# A nanobody against acylphosphatase

A tryptophan in a surface loop of acylphosphatase was the most distinctive residue of the site addressed by this nanobody. All structures and binding effects described here were computed rather than measured, and they may be mistaken.

Target sequence: MMQCLHAFVSGRVQGVWFRQSTVETAVAHGLNGWVRNLDDGRVELMAKGNEHGLLQLEAWLSIGPKLATVAEVKSERLENTEEFDGFVII

Starting nanobody: EVQLVESGGGLVQPGRSLTLSCAASGFTVSRHEMGWYRQAPGKQRELVAAIDGGITNYADSVKGRFTISRDNAKNSIYLQMNSLRPEDTALYYCAANDTDGRPRTYWGQGTQVTVSS

In silico complex, binder last:
């Protein structure tokens, strides 16, 4: 049962290992997708996998890596037919 | 082949300073998020400083005392460690994130810093 999580993360979240940490967390929970830095200072991601994995990633996004200060996570669940090969940084 | 080679560790007294160096080969430091991790005995490896483009960030435990910097001509990053404390004793690792293909982190071998009276 596969769903898609689309999230935007705000705060001190760039230059703090956020993207790599997101990849590691997502892979640990069997998720595929991508993560990127936005020009406005946020981090954006798309993750696809089962409900348990998505819940774990979503919970982690509110914490982030140690150097980060997460102010807000805006997320939604989507039906997404796109296939992803692994979890990558774009 | 990507290699990261740390140097500059040693035994120092509390309050003193050290500069760690990390020379990179097989990739360009200016194009990658890089950082310094440390691992104290019995503890998990922790990121203490990161540099990505012109942005630097630090763990609270070292903020104001440690400075990460980059020298593109020498393809190297540095960690200036001032006002060292016994709790800074650890094996310090240089790390680099490669986003070509599947994301991965490259690690150096580590350099030991011991702060003791």
């Amino acid at each position: 049962m596969m769903q898609c999580l689309h999230a935007f993360v705000s705060g001190r979240v760039q230059g703090v290992w956020f993207r790599q940490s997101t990849v590691e967390t997502a892979v640990a929970h069997g998720l595929n997708g991508w993560v990127r830095n936005l020009d406005d200072g946020r981090v954006e991601l798309m993750a696809k996998g089962n409900e348990h994995g998505l819940l774990q990633l979503e919970a982690w996004l509110s914490i982030g890596p140690k150097l980060a200060t997460v102010a807000e996570v805006k997320s939604e669940r989507l039906e997404n037919t796109e296939e992803f090969d692994g979890f990558v940084i774009i | 082949e990507v290699q990261l080679v740390e140097s500059g560790g040693g035994l120092v007294q509390p309050g003193r300073s050290l500069t760690l160096s990390c020379a990179a080969s097989g990739f360009t430091v200016s194009r990658h998020e890089m950082g310094w991790y440390r691992q104290a005995p019995g503890k998990q490896r922790e990121l203490v400083a990161a540099i990505d483009g012109g942005i630097t960030n630090y763990a609270d435990s070292v903020k104001g005392r440690f400075t990460i910097s980059r020298d593109n001509a020498k393809n190297s990053i540095y960690l200036q460690m001032n006002s060292l404390r016994p709790e800074d004793t650890a094996l310090y690792y240089c790390a680099a994130n490669d986003t070509d293909g599947r994301p991965r982190t490259y690690w150096g071998q580590g350099t030991q810093v011991t702060v003791s009276s």

In the starting model, target Trp17 lay among binder residues Glu33, Tyr37, Leu47, Ala95 and Asn97. The binder's CDR2 loop met target Arg12 and Arg19, while CDR3 reached target Ile89. Each mutant was made from the working design, meaning the best so far, and compared with it.

## The surroundings of target Trp17 and Gln20

Asn97Leu replaced a CDR3 residue that rested against target Trp17 and Gln20. The mutant was expected to fall short of the working design in binding. Leucine kept both contacts and reached target Ile89, and binder Glu33 gained a salt bridge to target Arg19, so the contacts did not explain the loss.

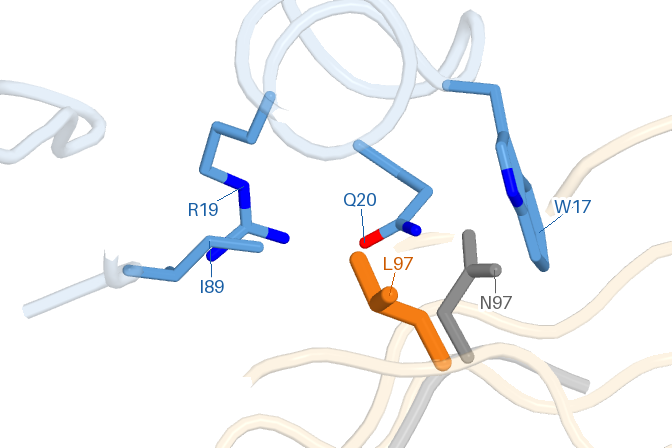
Asn97Leu is shown with the old side chain in gray, the new one in orange, and target Trp17, Arg19, Gln20 and Ile89 in blue. Throughout, dashed lines are the polar contacts of just the one model drawn; the text counts only contacts that most of the models share.

Ala50Gln lengthened a CDR2 side chain that only grazed target Gly15, Trp17 and Leu67. Predicted binding deteriorated sharply. The complex could not be modelled reliably, perhaps because glutamine found no room so close to the target loop.

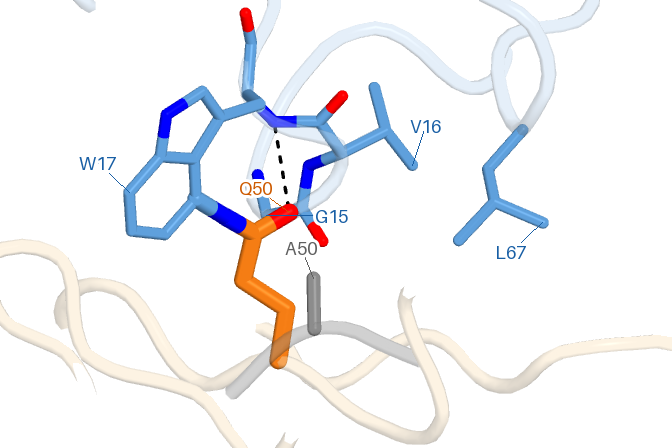
Ala50Gln is shown with target Gly15, Val16, Trp17 and Leu67.

Asn97Ser shortened the side chain lying against target Trp17 and Gln20. The mutant showed a gain in predicted affinity and became the working design. Serine kept both contacts and hydrogen-bonded to Gln20. Binder Glu33 and Asp52 gained polar contacts with target Arg19 and Asn37, respectively, although binder Asn57 lost its hydrogen bond to target Arg12. A compact hydroxyl probably suited this spot better than an amide or a bulky hydrocarbon.

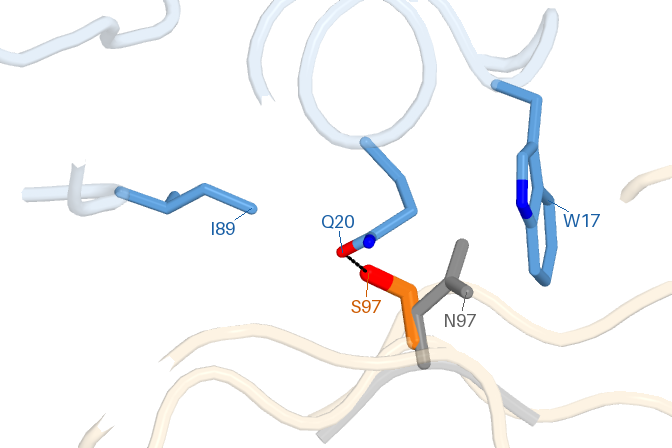
Asn97Ser is shown with target Trp17, Gln20 and Ile89.

Ser97Gly removed the side chain that now touched target Trp17 and bonded to Gln20. This binder was predicted to hold the target far less well than the working design. Glycine scarcely reached either residue, and binder Thr99 lost contact with target Ile89. The missing hydroxyl and a more flexible loop may both have contributed.

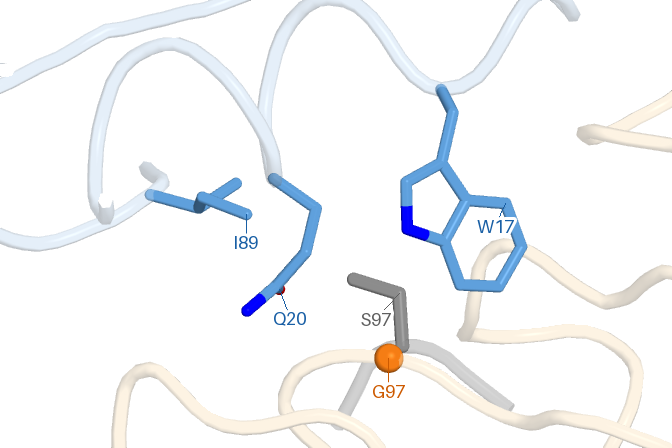
Ser97Gly is shown with target Trp17, Gln20 and Ile89.

Asp98Leu changed the next CDR3 residue, which only brushed target Gln20. The mutant was expected to surpass the working design in binding, and the substitution was carried forward. Leucine made equally little contact, so the contacts offered no explanation. Removing the charge may have favored the loop's bound shape.

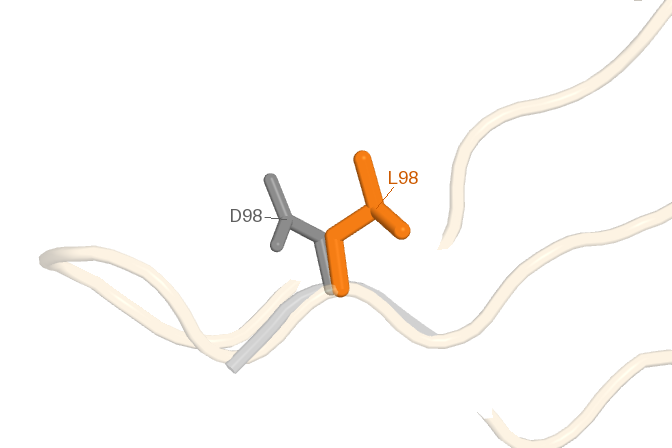
Asp98Leu is shown with no target residue near enough to be drawn.

Ser97Pro put a ring in place of the serine that lay against target Trp17 and bonded to Gln20. Relative to the working design, computed binding fell steeply. Proline touched both residues without the hydrogen bond, and binder Pro103 lost its contacts with target Gln20, Val23 and Val88. Position 97 appeared to favor a side chain both small and polar.

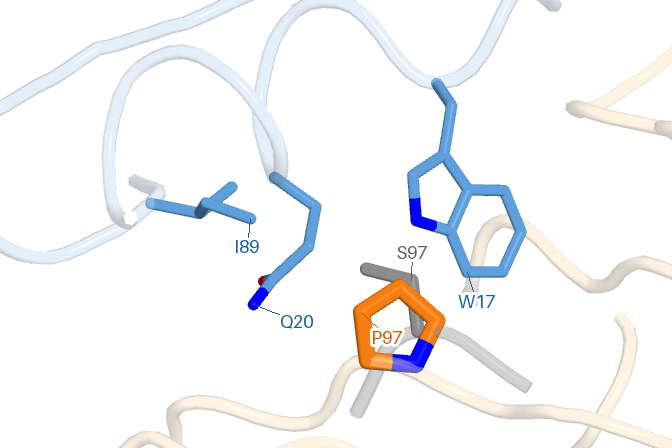
Ser97Pro is shown with target Trp17, Gln20 and Ile89.

## CDR3 along the target's helix and C-terminus

Thr105Val exchanged a hydroxyl for a methyl on a CDR3 residue that lay against target Trp17 and hydrogen-bonded to it. The mutant showed a loss of predicted affinity. Valine touched Trp17 and Gln20 but could not make that bond, and the backbones of binder Pro103 and Arg104 lost their bonds to target Gln20. Since threonine and valine have similar shapes, the hydroxyl probably mattered.

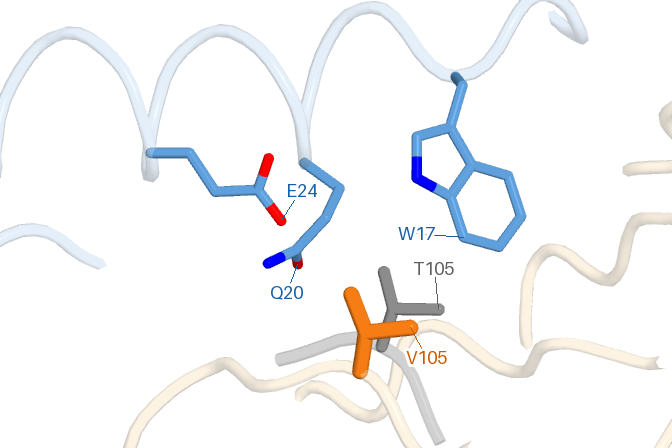
Thr105Val is shown with target Trp17, Gln20 and Glu24.

Thr99Ile enlarged a CDR3 residue that leaned on target Ile89. This binder was predicted to stick better than the working design and took its place. Isoleucine contacted both Ile89 and Ile90, binder Asp100 formed a backbone-to-backbone hydrogen bond with Ile89, and binder Thr105 bonded to target Glu24. The hydrophobic match with the target's C-terminus and these new bonds apparently outweighed the contacts that binder Pro103 lost.

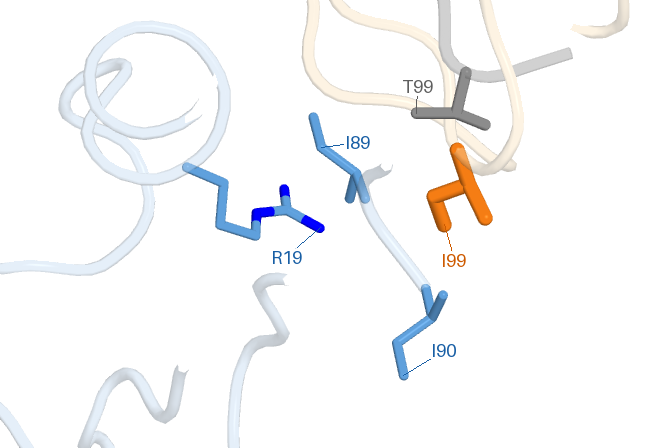
Thr99Ile is shown with target Arg19, Ile89 and Ile90.

## The target loop from Arg12 to Trp17

Asn57Gln added a methylene to a CDR2 residue that touched target Arg12, Gly15 and Val16 and hydrogen-bonded to the backbone of Gln14 and Gly15. The mutant was expected to fall far short of the working design in binding. Glutamine kept the packing but lost those bonds, and CDR3 gave up some contact with target Ile89 and Ile90. The longer side chain probably carried its amide out of register with the target backbone.

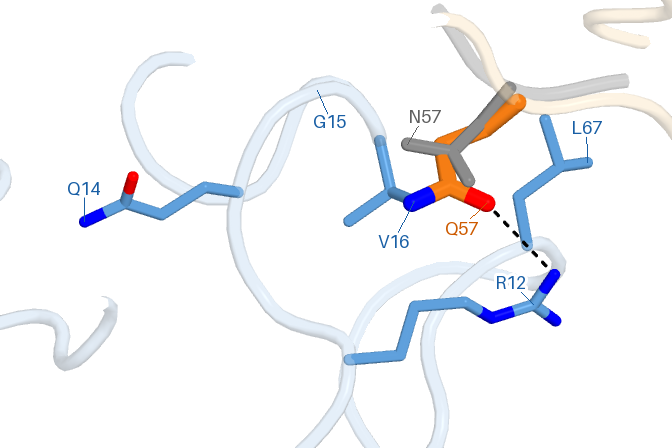
Asn57Gln is shown with target Arg12, Gln14, Gly15, Val16 and Leu67.

Ala96Glu introduced a charge at a CDR3 position in marginal contact with target Trp17. Modelled binding deteriorated greatly. Glutamate engaged Trp17 no more than alanine had, while binder Ile99 lost target Ile90. So small a change hardly accounted for the result, though the larger residue may have disturbed the base of the loop.

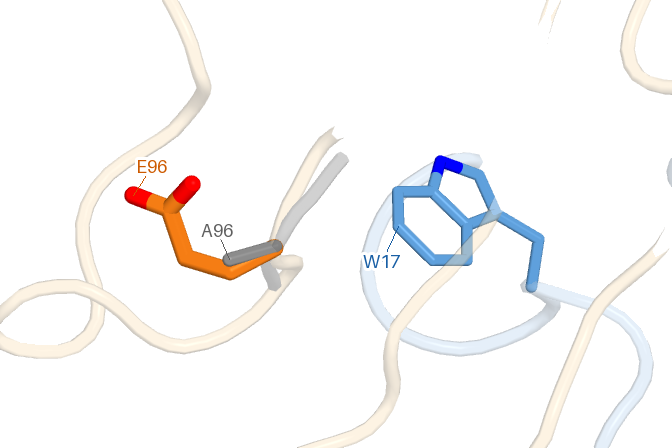
Ala96Glu is shown with target Trp17.

Gly35Ala added a methyl group in CDR1, where glycine only skimmed target Trp17. Compared with the working design, the mutant lost predicted affinity. Alanine did meet the tryptophan, but binder Leu47 and Thr105 lost their contacts with it. The space left by glycine likely allowed the indole ring to settle among its other partners.

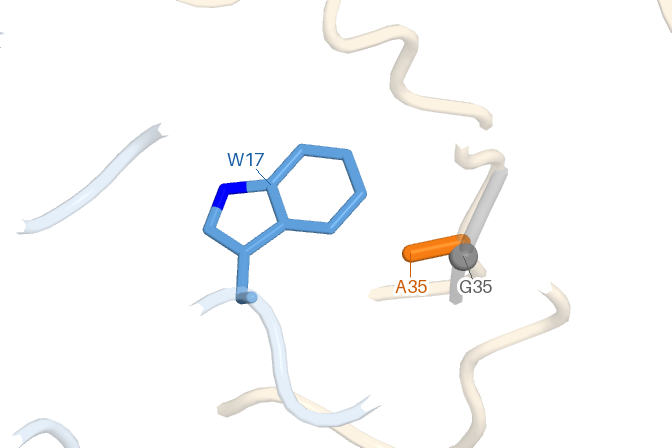
Gly35Ala is shown with target Trp17.

Glu33Tyr replaced a CDR1 residue that touched target Gly15 and Trp17, hydrogen-bonded to the backbone of Val16 and Trp17, and formed a salt bridge with Arg19. This binder was predicted to stick far worse than the working design. No dependable binding geometry emerged. A bulky, neutral ring presumably could not stand in for a carboxylate between backbone amides and an arginine.

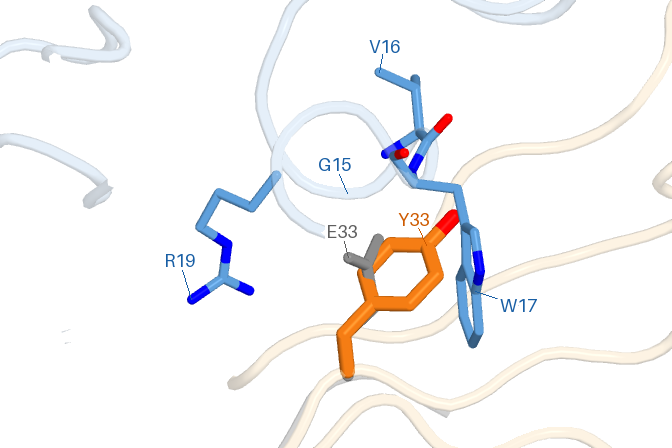
Glu33Tyr, laid onto the earlier design's pose, is shown with target Gly15, Val16, Trp17 and Arg19.

## The rim of the site and target Arg19

Leu98Tyr placed an aromatic ring where the binder's leucine lightly brushed target Gln20 and Ile89. The mutant was expected to bind far more weakly than the working design. Tyrosine lay against target Val88 and Ile89, and its backbone bonded to Gln20, but binder Ile99 and Asp100 lost their hold on the target's C-terminus. The ring seemed to compete with its neighbors for the same surface.

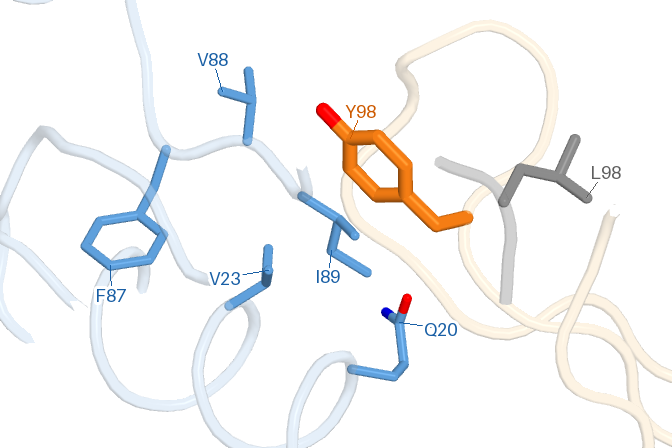
Leu98Tyr is shown with target Gln20, Val23, Phe87, Val88 and Ile89.

Glu33Val put a short hydrophobic side chain in place of the binder carboxylate that linked target Arg19 with the backbone of Val16 and Trp17. Predicted binding dropped sharply. As with tyrosine, the binder could not be placed with any certainty. The similar results for a large and a small replacement pointed to the missing carboxylate as the likely cause.

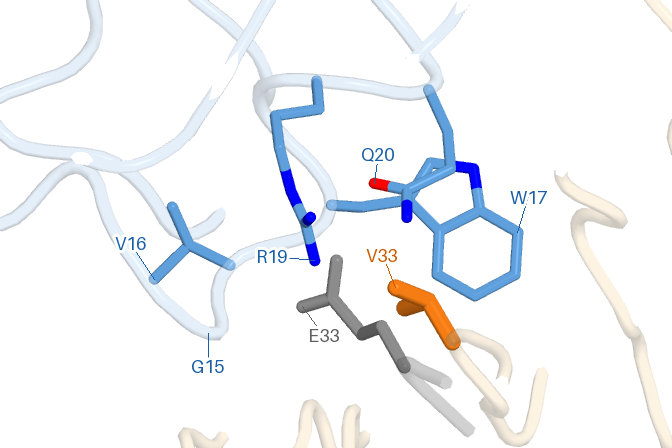
Glu33Val is shown with target Gly15, Val16, Trp17, Arg19 and Gln20.

Ala59Thr altered a CDR2 residue in glancing contact with target Leu67. The mutant showed essentially no change in predicted affinity, and the working design kept its alanine. Threonine touched Leu67 just as lightly, suggesting that this position had some spare room but offered it no useful partner.

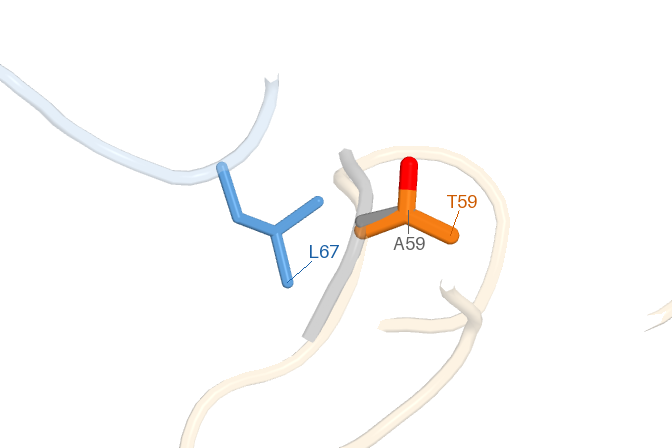
Ala59Thr is shown with target Leu67.

Asn57Ile removed the binder amide that bonded to the backbone of target Gln14 and Gly15. This binder was predicted to hold the target much more weakly than the working design. Its placement was too uncertain for contacts to be read. Taken with the glutamine mutant, it suggested that both the length and the polarity of asparagine mattered.

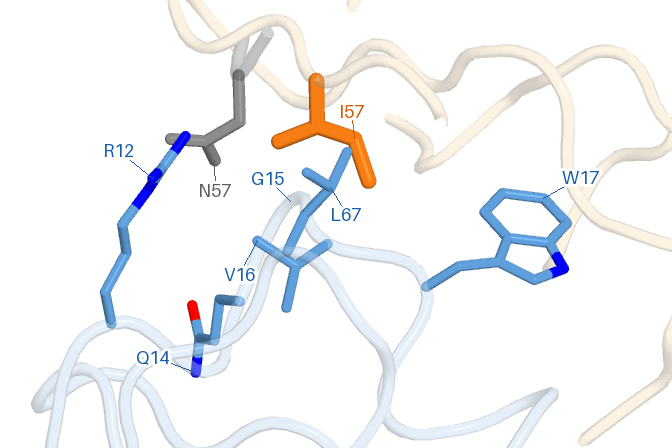
Asn57Ile is shown with target Arg12, Gln14, Gly15, Val16, Trp17 and Leu67.

Asp52Glu lengthened the CDR2 acid that formed a salt bridge with target Arg19 and a hydrogen bond with target Asn37. The mutant was expected to fall far below the working design in binding. Both interactions survived, and only the contact between binder Ile55 and target Gln14 disappeared. That left the size of the loss unexplained, although fitting the extra methylene may have strained CDR2.

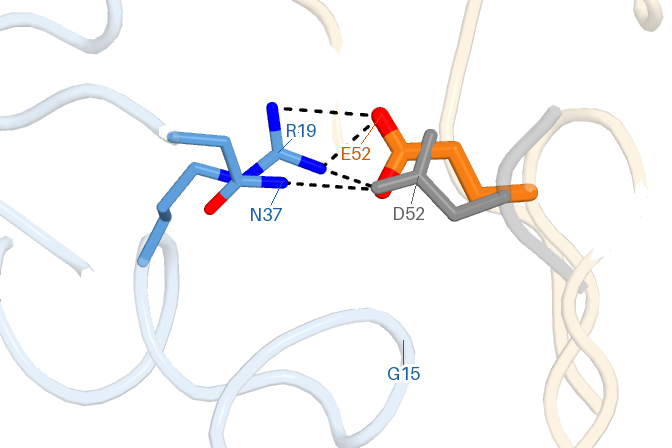
Asp52Glu is shown with target Gly15, Arg19 and Asn37.

## The whole interface

The best design carried Asn97Ser, Asp98Leu and Thr99Ile, all in CDR3. It was predicted to bind far better than the starting nanobody, and its interface was modelled with confidence.

Final nanobody: EVQLVESGGGLVQPGRSLTLSCAASGFTVSRHEMGWYRQAPGKQRELVAAIDGGITNYADSVKGRFTISRDNAKNSIYLQMNSLRPEDTALYYCAASLIDGRPRTYWGQGTQVTVSS

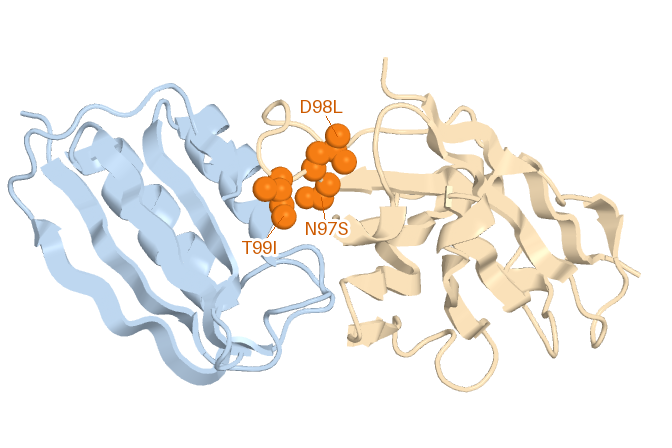
The final complex is shown with the target in pale blue, the binder in pale orange, and the side chains that differ from the start as orange spheres.

The predictions favored a binder that enclosed target Trp17 without crowding it. Binder Tyr37, Leu47 and Ala95 lined that pocket, though they were never varied, and Thr105 did better with its hydroxyl. Nearby, small residues were preferred at binder positions 35, 50 and 96. The polar anchors appeared to need a precise fit: Glu33 for target Arg19 and the loop backbone, Asp52 for target Arg19 and Asn37, and Asn57 for the backbone of target Gln14 and Gly15.

In CDR3, the models favored serine at 97 to bond with target Gln20, leucine over aspartate or tyrosine at 98, and isoleucine at 99 against target Ile89 and Ile90. They argued against adding bulk beside the tryptophan, lengthening Asp52 or Asn57, removing the carboxylate at 33 or the amide at 57, and gaining a new contact at the expense of those its neighbors already made.